# Reshaping a nanobody against the toxin RelE

The target is the addiction module toxin RelE from Chloroflexota: MKIELQYRGQKFNIYAIINDDGRCPSIDFLEQVKQNDPASHKSLVNLYTRHADHGPIKNIRKSRLLRGNLLEFKSRQGDRILYFYLPAGKTILTNGFHKGVPAETEYRKAERMREQFLREGENV

The starting binder is a nanobody of 116 residues: EVKLVESGGGLVQPGGSLRLSCAASGSLSSLDVVGWYRQTPGKQRDLVADISSSGSTYYGDSVKGRFTISRDNTKNTVYLQMNSLKPEDTAVYYCYGVSATSPPYWGQGTQVTVSS

Co-folded model of the target and the binder:
């Protein structure tokens, strides 16, 4: 399991987790949203670039701490991208999901991805 | 602005105990979650434990039943009580703090060595 740089900002660099099968769930989700709801895609990209350049988003309707070291960005349309922090200014995107999807299942997926990356991931 | 300072690491025999402390400069109440990562030789990293401002706790599977995290608001400190230590617990232990509205905080690390 690896991470790949998506955006370099002044406060954080944004990375996406790449699974062992070569899939990138967060980016695959963003591409799906781009095709079906371009406004929601723009909302999510603006949130993580704003976060990268200026620091944590203070509006809890747009980003919030869920539990432990697991957080979310949320578009106006209710699409979410999950993330966690690593040292040295890294923000790591895990997976995303639409409004109405059972959130607890997606939180557990993100937590499993985080735990696997920490055990097996490259130090970059 | 919060600064995290760790203490309590050291050399201990298998089956022994240590207590790690993470003291916050500034108000501990401004952090929603405080916890511990560890990094073992050879770069393996684990989430060890964390505790929320409401007292909710998380423990990694490898430490459940042996480690206890607690929070003392009067001393502005989070503790990790480590009992029944094993050689595989040998690592650098890092304190971390996460909040909704500020960048995360990371400690400098304290070495724990479990060896006969």
């Amino acid at each position: 399991m690896k991470i790949e740089l998506q955006y370099r900002g002044q406060k954080f660099n944004i990375y996406a987790i790449i699974n062992d099968d070569g899939r990138c769930p967060s980016i695959d989700f963003l591409e799906q949203v781009k095709q079906n709801d371009p406004a929601s895609h723009k909302s999510l990209v603006n949130l993580y670039t704003r976060h990268a350049d200026h620091g944590p988003i203070k509006n809890i309707r747009k980003s919030r701490l869920l539990r432990g070291n697991l957080l979310e960005f949320k578009s106006r349309q209710g699409d979410r991208i999950l993330y966690f922090y690593l040292p040295a200014g890294k923000t790591i995107l895990t997976n995303g999901f639409h409004k109405g999807v059972p959130a607890e299942t997606e939180y557990r997926k993100a937590e499993r991805m985080r735990e696997q990356f920490l055990r097996e991931g490259e130090n970059v | 602005e919060v600064k995290l300072v760790e203490s309590g690491g050291g050399l201990v025999q298998p089956g022994g105990s240590l207590r790690l402390s993470c003291a916050a400069s500034g108000s501990l109440s401004s952090l929603d979650v405080v916890g511990w990562y560890r990094q073992t030789p050879g770069k393996q990293r684990d989430l060890v434990a964390d505790i929320s401002s409401s007292g909710s706790t998380y423990y990694g599977d490898s430490v459940k039943g042996r480690f206890t995290i607690s929070r003392d608001n009067t001393k502005n400190t989070v503790y990790l009580q480590m009992n029944s230590l094993k050689p595989e617990d040998t690592a650098v232990y890092y304190c971390y703090g996460v909040s909704a509205t500020s960048p995360p905080y990371w400690g400098q690390g304290t070495q724990v060595t479990v060896s006969s």

The site on RelE includes a loop carrying Pro56 and Lys58, a largely hydrophobic strand surface (Phe12, Leu65, Leu71 and Tyr85 to Pro87), a turn at Gly68 and Asn69, and a helix bearing Glu115 and Leu118. Residues are numbered sequentially along each chain, without an antibody numbering scheme.

All structures and binding outcomes here are computed predictions, and none comes from a laboratory measurement. Each design is made from, and compared with, the best one so far, called the baseline.

## CDR3 and CDR2 beside the target's loop and helix

With p.Ala100Leu in CDR3, the nanobody is predicted to bind far worse. Ala100 only grazes RelE's Pro56, Ile57 and Leu65, and with leucine the binder cannot be reliably placed on the target. Hydrophobic neighbours do not necessarily mean there is room for a larger side chain.

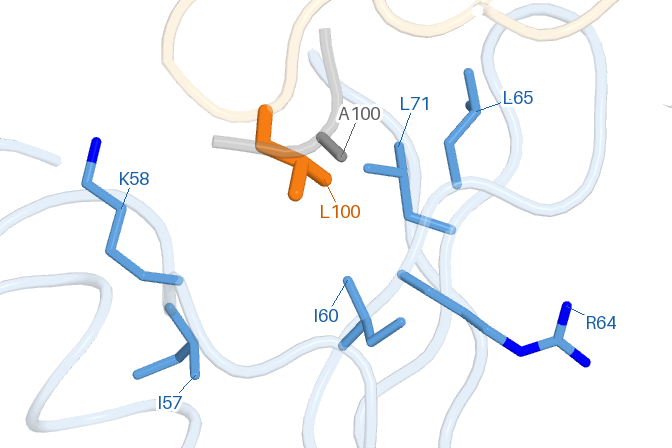
p.Ala100Leu near RelE's Ile57, Lys58 and Leu65, with the old side chain in gray, the new one in orange and target residues in blue. These views use one predicted model apiece and draw its polar contacts as dashes; the text counts only contacts that most of the models share.

In CDR2, p.Tyr58Arg sharply decreases predicted affinity. The binder's Tyr58 hydrogen bonds to Glu115 on the target helix. Arginine could in principle pair with that glutamate, but no dependable complex emerges, so the ring's shape may matter more than a complementary charge.

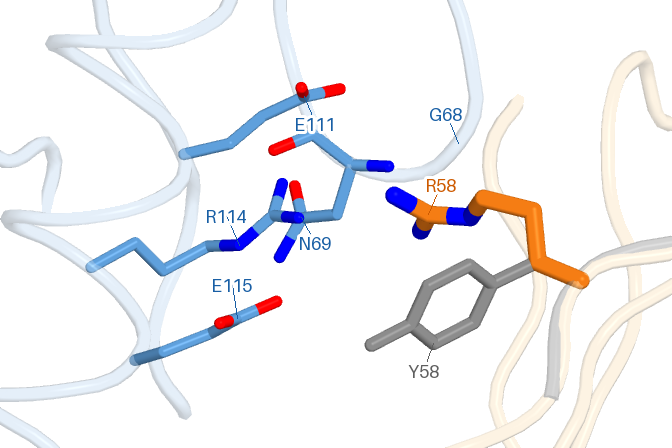
p.Tyr58Arg overlaid on the baseline pose, with RelE's Glu111, Arg114 and Glu115.

Back in CDR3, p.Ala100Val is expected to give a much weaker binder. Alanine's light contacts give way to an uncertain binding mode. Since valine and leucine both fare badly, space here is probably tight.

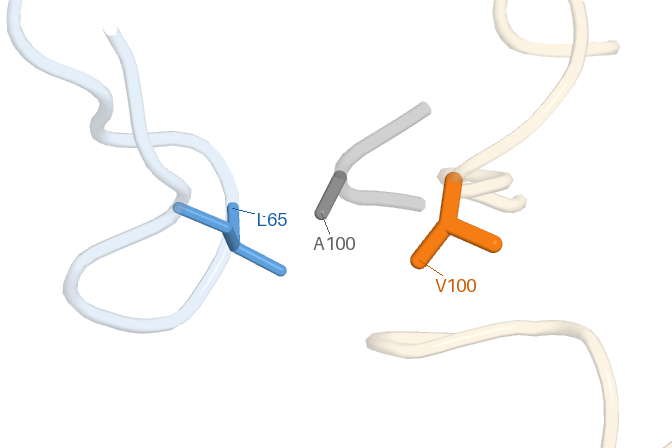
p.Ala100Val superimposed on the baseline pose beside RelE's Leu65.

## Around the target's Gly68 turn

Predicted affinity falls steeply with p.Val33Ile in CDR1. Val33 rests against RelE's Gly68, whereas the isoleucine design has no trustworthy placement. Glycine lets a neighbour approach the backbone closely, and even one extra carbon may spoil that fit.

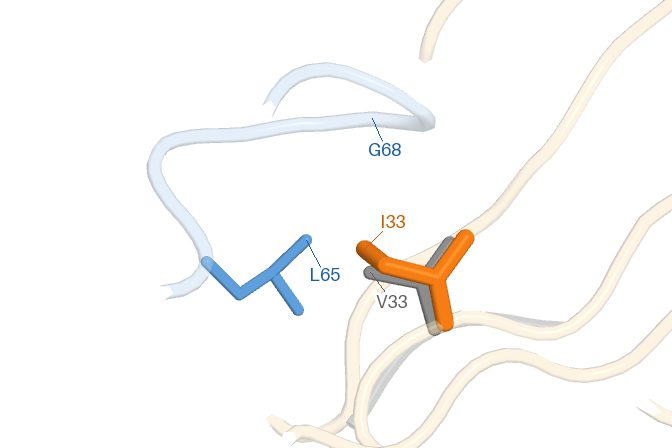
p.Val33Ile with RelE's Leu65 and Gly68.

The CDR2 mutation p.Asp50Lys yields a design predicted to bind far worse. Asp50 just brushes the target's Gly68. Lysine reverses the charge and adds length, but the resulting complex is too uncertain to show which matters.

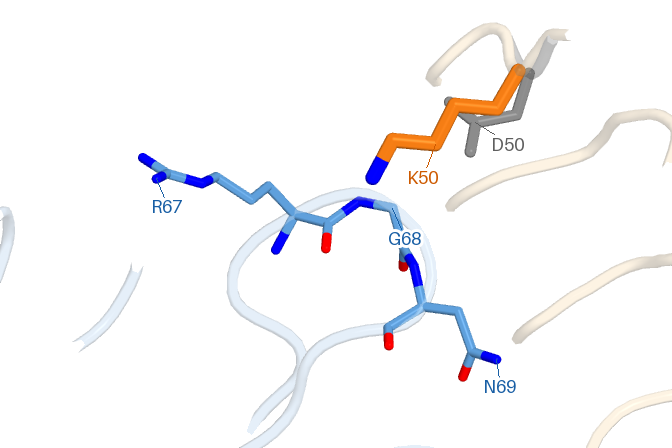
p.Asp50Lys overlaid on the baseline pose, near RelE's Arg67, Gly68 and Asn69.

## Across the strands and the neighbouring loop

Together, p.Thr101Gln and p.Pro104Val in CDR3 greatly decrease predicted affinity. In the baseline, the backbone of Thr101 hydrogen bonds to RelE's Lys58, and Pro104 lies against the rings of RelE's Phe12 and Tyr85. The double mutant finds no convincing position, and this design alone cannot separate the two effects.

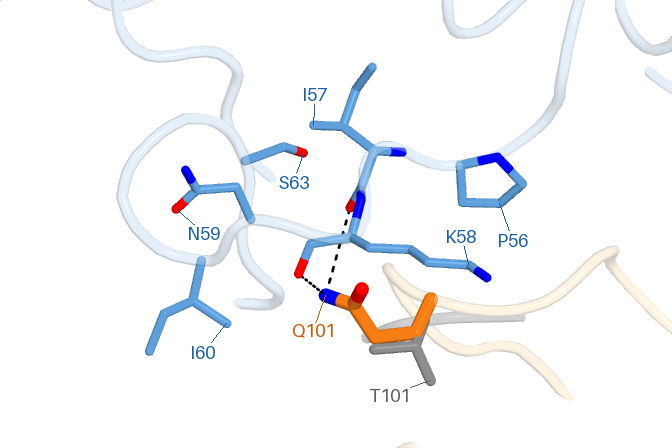
p.Thr101Gln beside the RelE stretch from Pro56 to Ile60.

A much weaker binder is expected from p.Asp32Arg in CDR1. Asp32 sits against the target's Leu65, while arginine leaves the complex unresolved. A long, positive side chain may not fit where the short acid does.

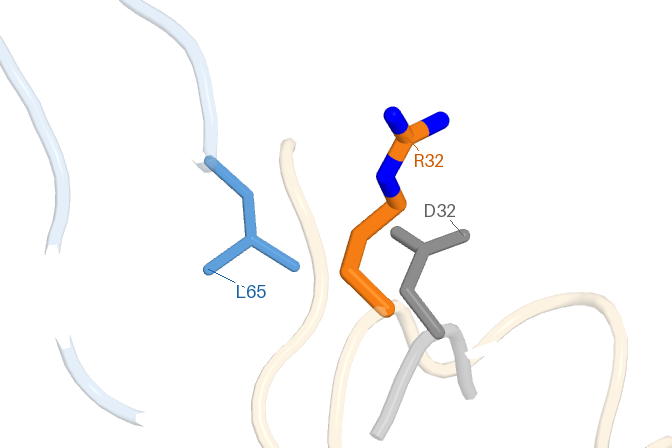
p.Asp32Arg next to RelE's Leu65.

The design combining p.Tyr58His and p.Val98Lys is predicted to bind far worse. It alters both the CDR2 partner of RelE's Glu115 and a CDR3 valine nestled among RelE's Leu65, Asn69 and Tyr85. No reliable new contacts can be read. Burying lysine's charge is a plausible cost, though histidine may contribute.

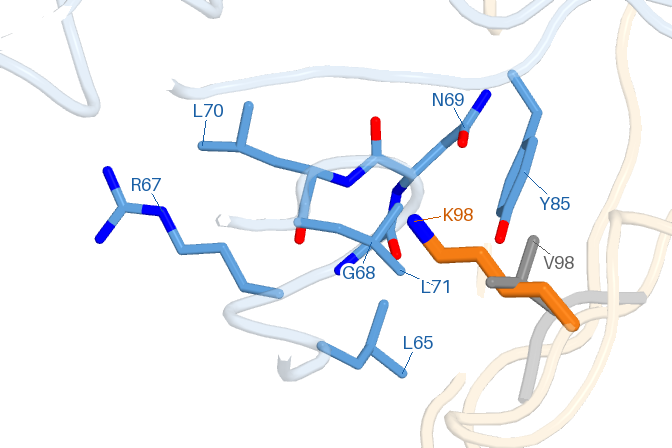
p.Val98Lys placed on the baseline pose, among RelE's Leu65, Asn69, Leu71 and Tyr85.

Pairing p.Tyr58Arg with p.Pro103Glu lowers predicted affinity by a wide margin. Pro103 in CDR3 leans on the target's Pro56, and Tyr58 bonds to its Glu115, but the mutant has no well-defined pose. The arginine was already damaging alone, so little can be concluded about glutamate.

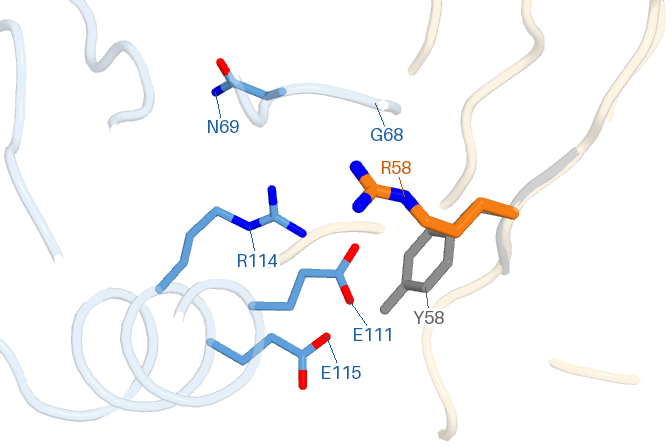
p.Tyr58Arg from the double mutant, overlaid on the baseline pose near RelE's Arg114 and Glu115.

With p.Thr101Met, the nanobody is predicted to bind much worse. Threonine's hydrogen bond to RelE's Lys58 uses the binder's backbone, yet swapping the side chain leaves the docking in doubt. A long, nonpolar group may be a poor match for this partly polar loop.

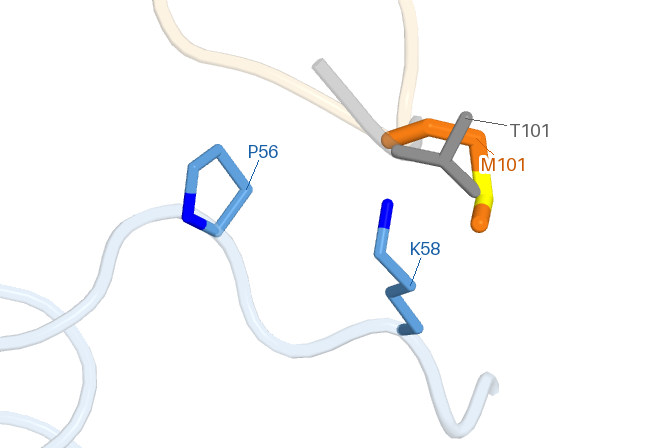
p.Thr101Met superimposed on the baseline pose, with RelE's Pro56 and Lys58.

When p.Leu31Ile and p.Thr101Ser are made together, predicted affinity increases, and this design becomes the baseline. Neither leucine nor isoleucine at CDR1 position 31 keeps a consistent contact with the target. Ser101 only skims RelE's Pro56 and Lys58, without threonine's backbone hydrogen bond. The contacts do not explain the gain, and neither mutation can be credited alone.

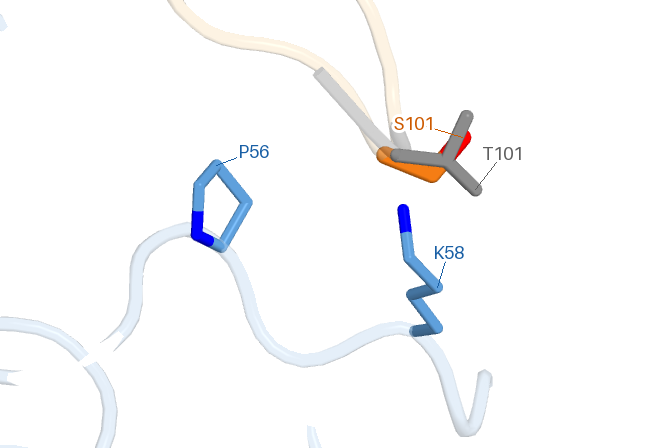
p.Thr101Ser beside RelE's Pro56 and Lys58.

## The Gly68 turn and the Lys58 loop

Adding p.Val33Asn in CDR1 and p.Ser56Arg in CDR2 is expected to make a far weaker binder. Val33 covers RelE's Gly68, Ser56 has no lasting target contact, and the mutant cannot be placed with confidence. A need for valine's compact shape would fit both this and the isoleucine result, although the arginine could also be responsible.

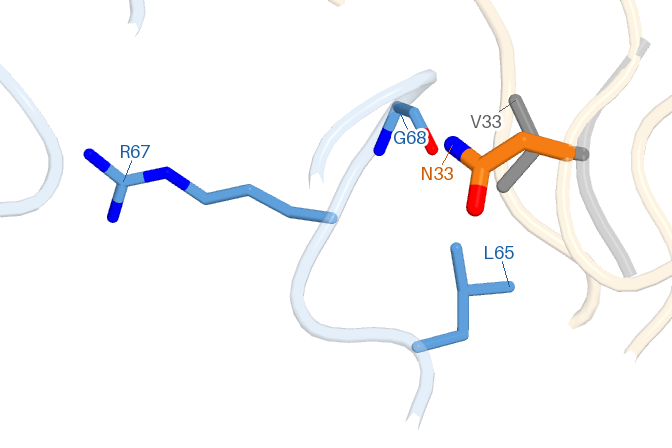
p.Val33Asn overlaid on the baseline pose, near RelE's Leu65, Arg67 and Gly68.

With p.Ser101Gln in CDR3, the design is predicted to bind better and takes over as the baseline, keeping Ile31. Where serine hardly reached the target, glutamine lies against RelE's Lys58 and hydrogen bonds to its backbone, although the binder's Val98 loses its packing against RelE's Leu65. Length combined with a polar tip, which methionine lacks, probably suits this loop. The result also casts suspicion on valine in the earlier p.Thr101Gln and p.Pro104Val pair, though that design still had Leu31.

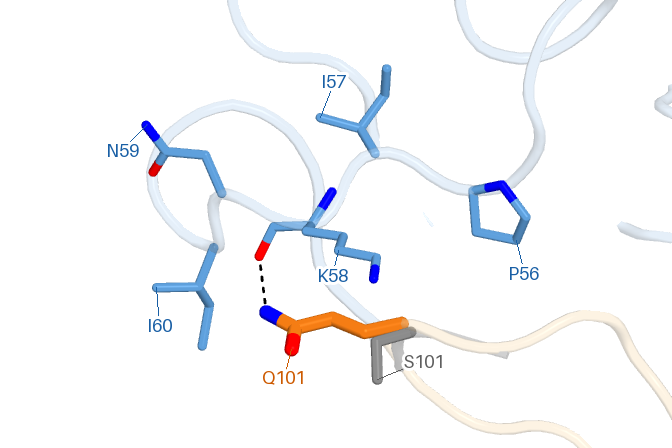
p.Ser101Gln with RelE's Lys58 and its neighbours from Pro56 to Ile60.

Predicted affinity drops heavily with p.Asp50Leu in CDR2. In this baseline Asp50 lightly touches RelE's Gly68 and Asn69, and the leucine design has no credible pose. Both a positive and a hydrophobic replacement fare badly, suggesting a role for aspartate that its sparse contacts do not reveal.

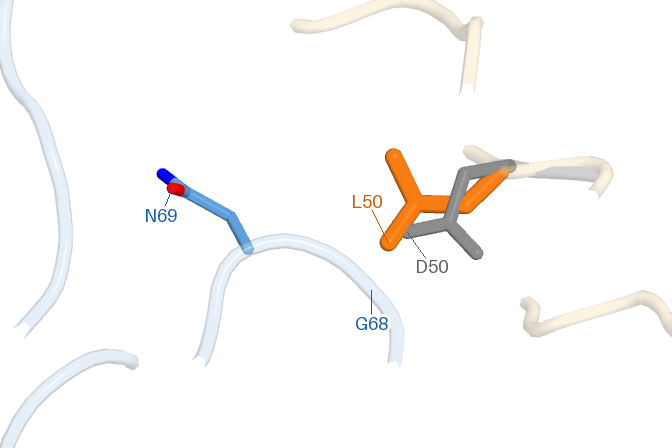
p.Asp50Leu beside RelE's Gly68 and Asn69.

## The CDR3 prolines near Tyr85

The mutation p.Pro103Gly is expected to give a stronger binder, and it joins Ile31 and Gln101 in the baseline. Proline pressed against RelE's Pro56, whereas glycine makes only glancing contact with that residue and Tyr85. Reduced contact does not itself explain the gain. Perhaps a freer backbone lets CDR3 settle more comfortably.

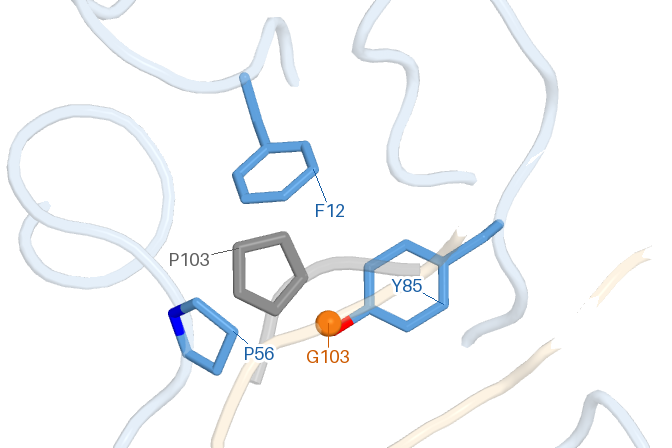
p.Pro103Gly with RelE's Phe12, Pro56 and Tyr85.

One position along, p.Pro104Leu greatly decreases predicted affinity. Proline contacts RelE's Phe12 and Tyr85, while leucine keeps Tyr85 but trades Phe12 for Leu86 and Pro87. The binder's framework residue Trp106 loses its packing against Tyr85 and Leu86, and its Val98 loses RelE's Leu71. Leucine appears to intrude on the tryptophan's place, and a contact gained between the binder's Tyr37 and RelE's Leu118 does not compensate.

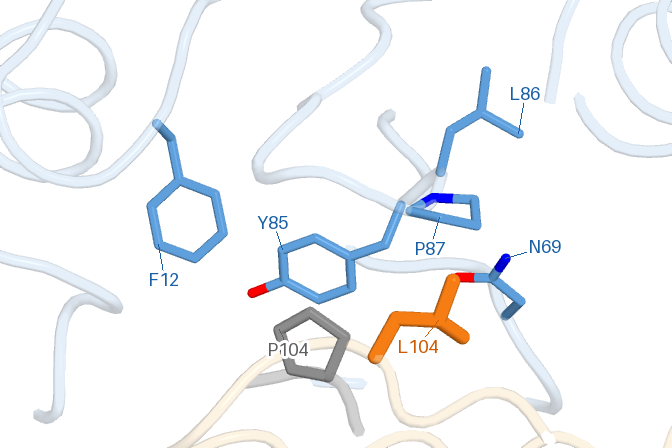
p.Pro104Leu among RelE's Phe12, Tyr85, Leu86 and Pro87.

## The whole interface

The best design carries p.Leu31Ile, p.Thr101Gln and p.Pro103Gly. It is predicted to bind far better than the starting nanobody, and its interface is modelled with confidence.

Its sequence is: EVKLVESGGGLVQPGGSLRLSCAASGSLSSIDVVGWYRQTPGKQRDLVADISSSGSTYYGDSVKGRFTISRDNTKNTVYLQMNSLKPEDTAVYYCYGVSAQSGPYWGQGTQVTVSS

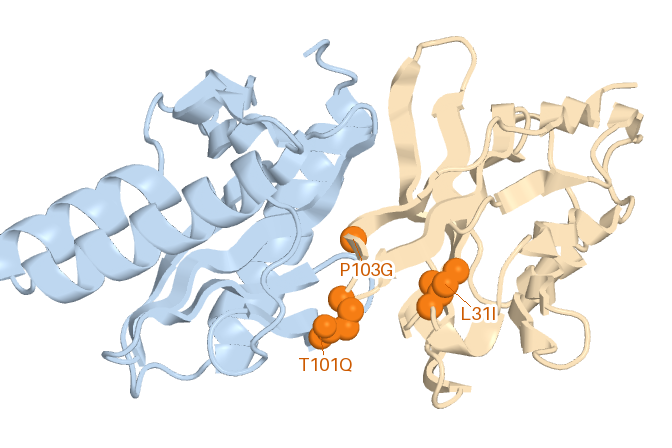
The final complex, with RelE in pale blue, the nanobody in pale orange and the side chains that differ from the start as orange spheres.

The predictions favor a binder that covers RelE's strands with closely fitted nonpolar side chains. Val98 meets the target's Leu65, Asn69, Leu71 and Tyr85, Pro104 meets its Phe12 and Tyr85, and Trp106 spans its Tyr85 to Pro87. In CDR1, short Asp32 and compact Val33 rest on RelE's Leu65 and Gly68, while the framework's Arg45 holds RelE's Leu118 through packing and a hydrogen bond between backbones.

In CDR3, they favor a long, neutral, polar glutamine at 101 to reach the backbone of RelE's Lys58, and glycine at 103 beside an unchanged Pro104. Ile31 is retained, though its own contribution is unknown. The binder's Asp50 and Tyr58 also look worth keeping, even though neither is a main contact in the final complex.

They argue against extra bulk at binder positions 33, 100 and 104, arginine at 32 or 58, and methionine at 101. Lysine at 98 is suspect, but appears only alongside another mutation. On this surface, a light contact is a poor guide to whether a larger side chain will fit.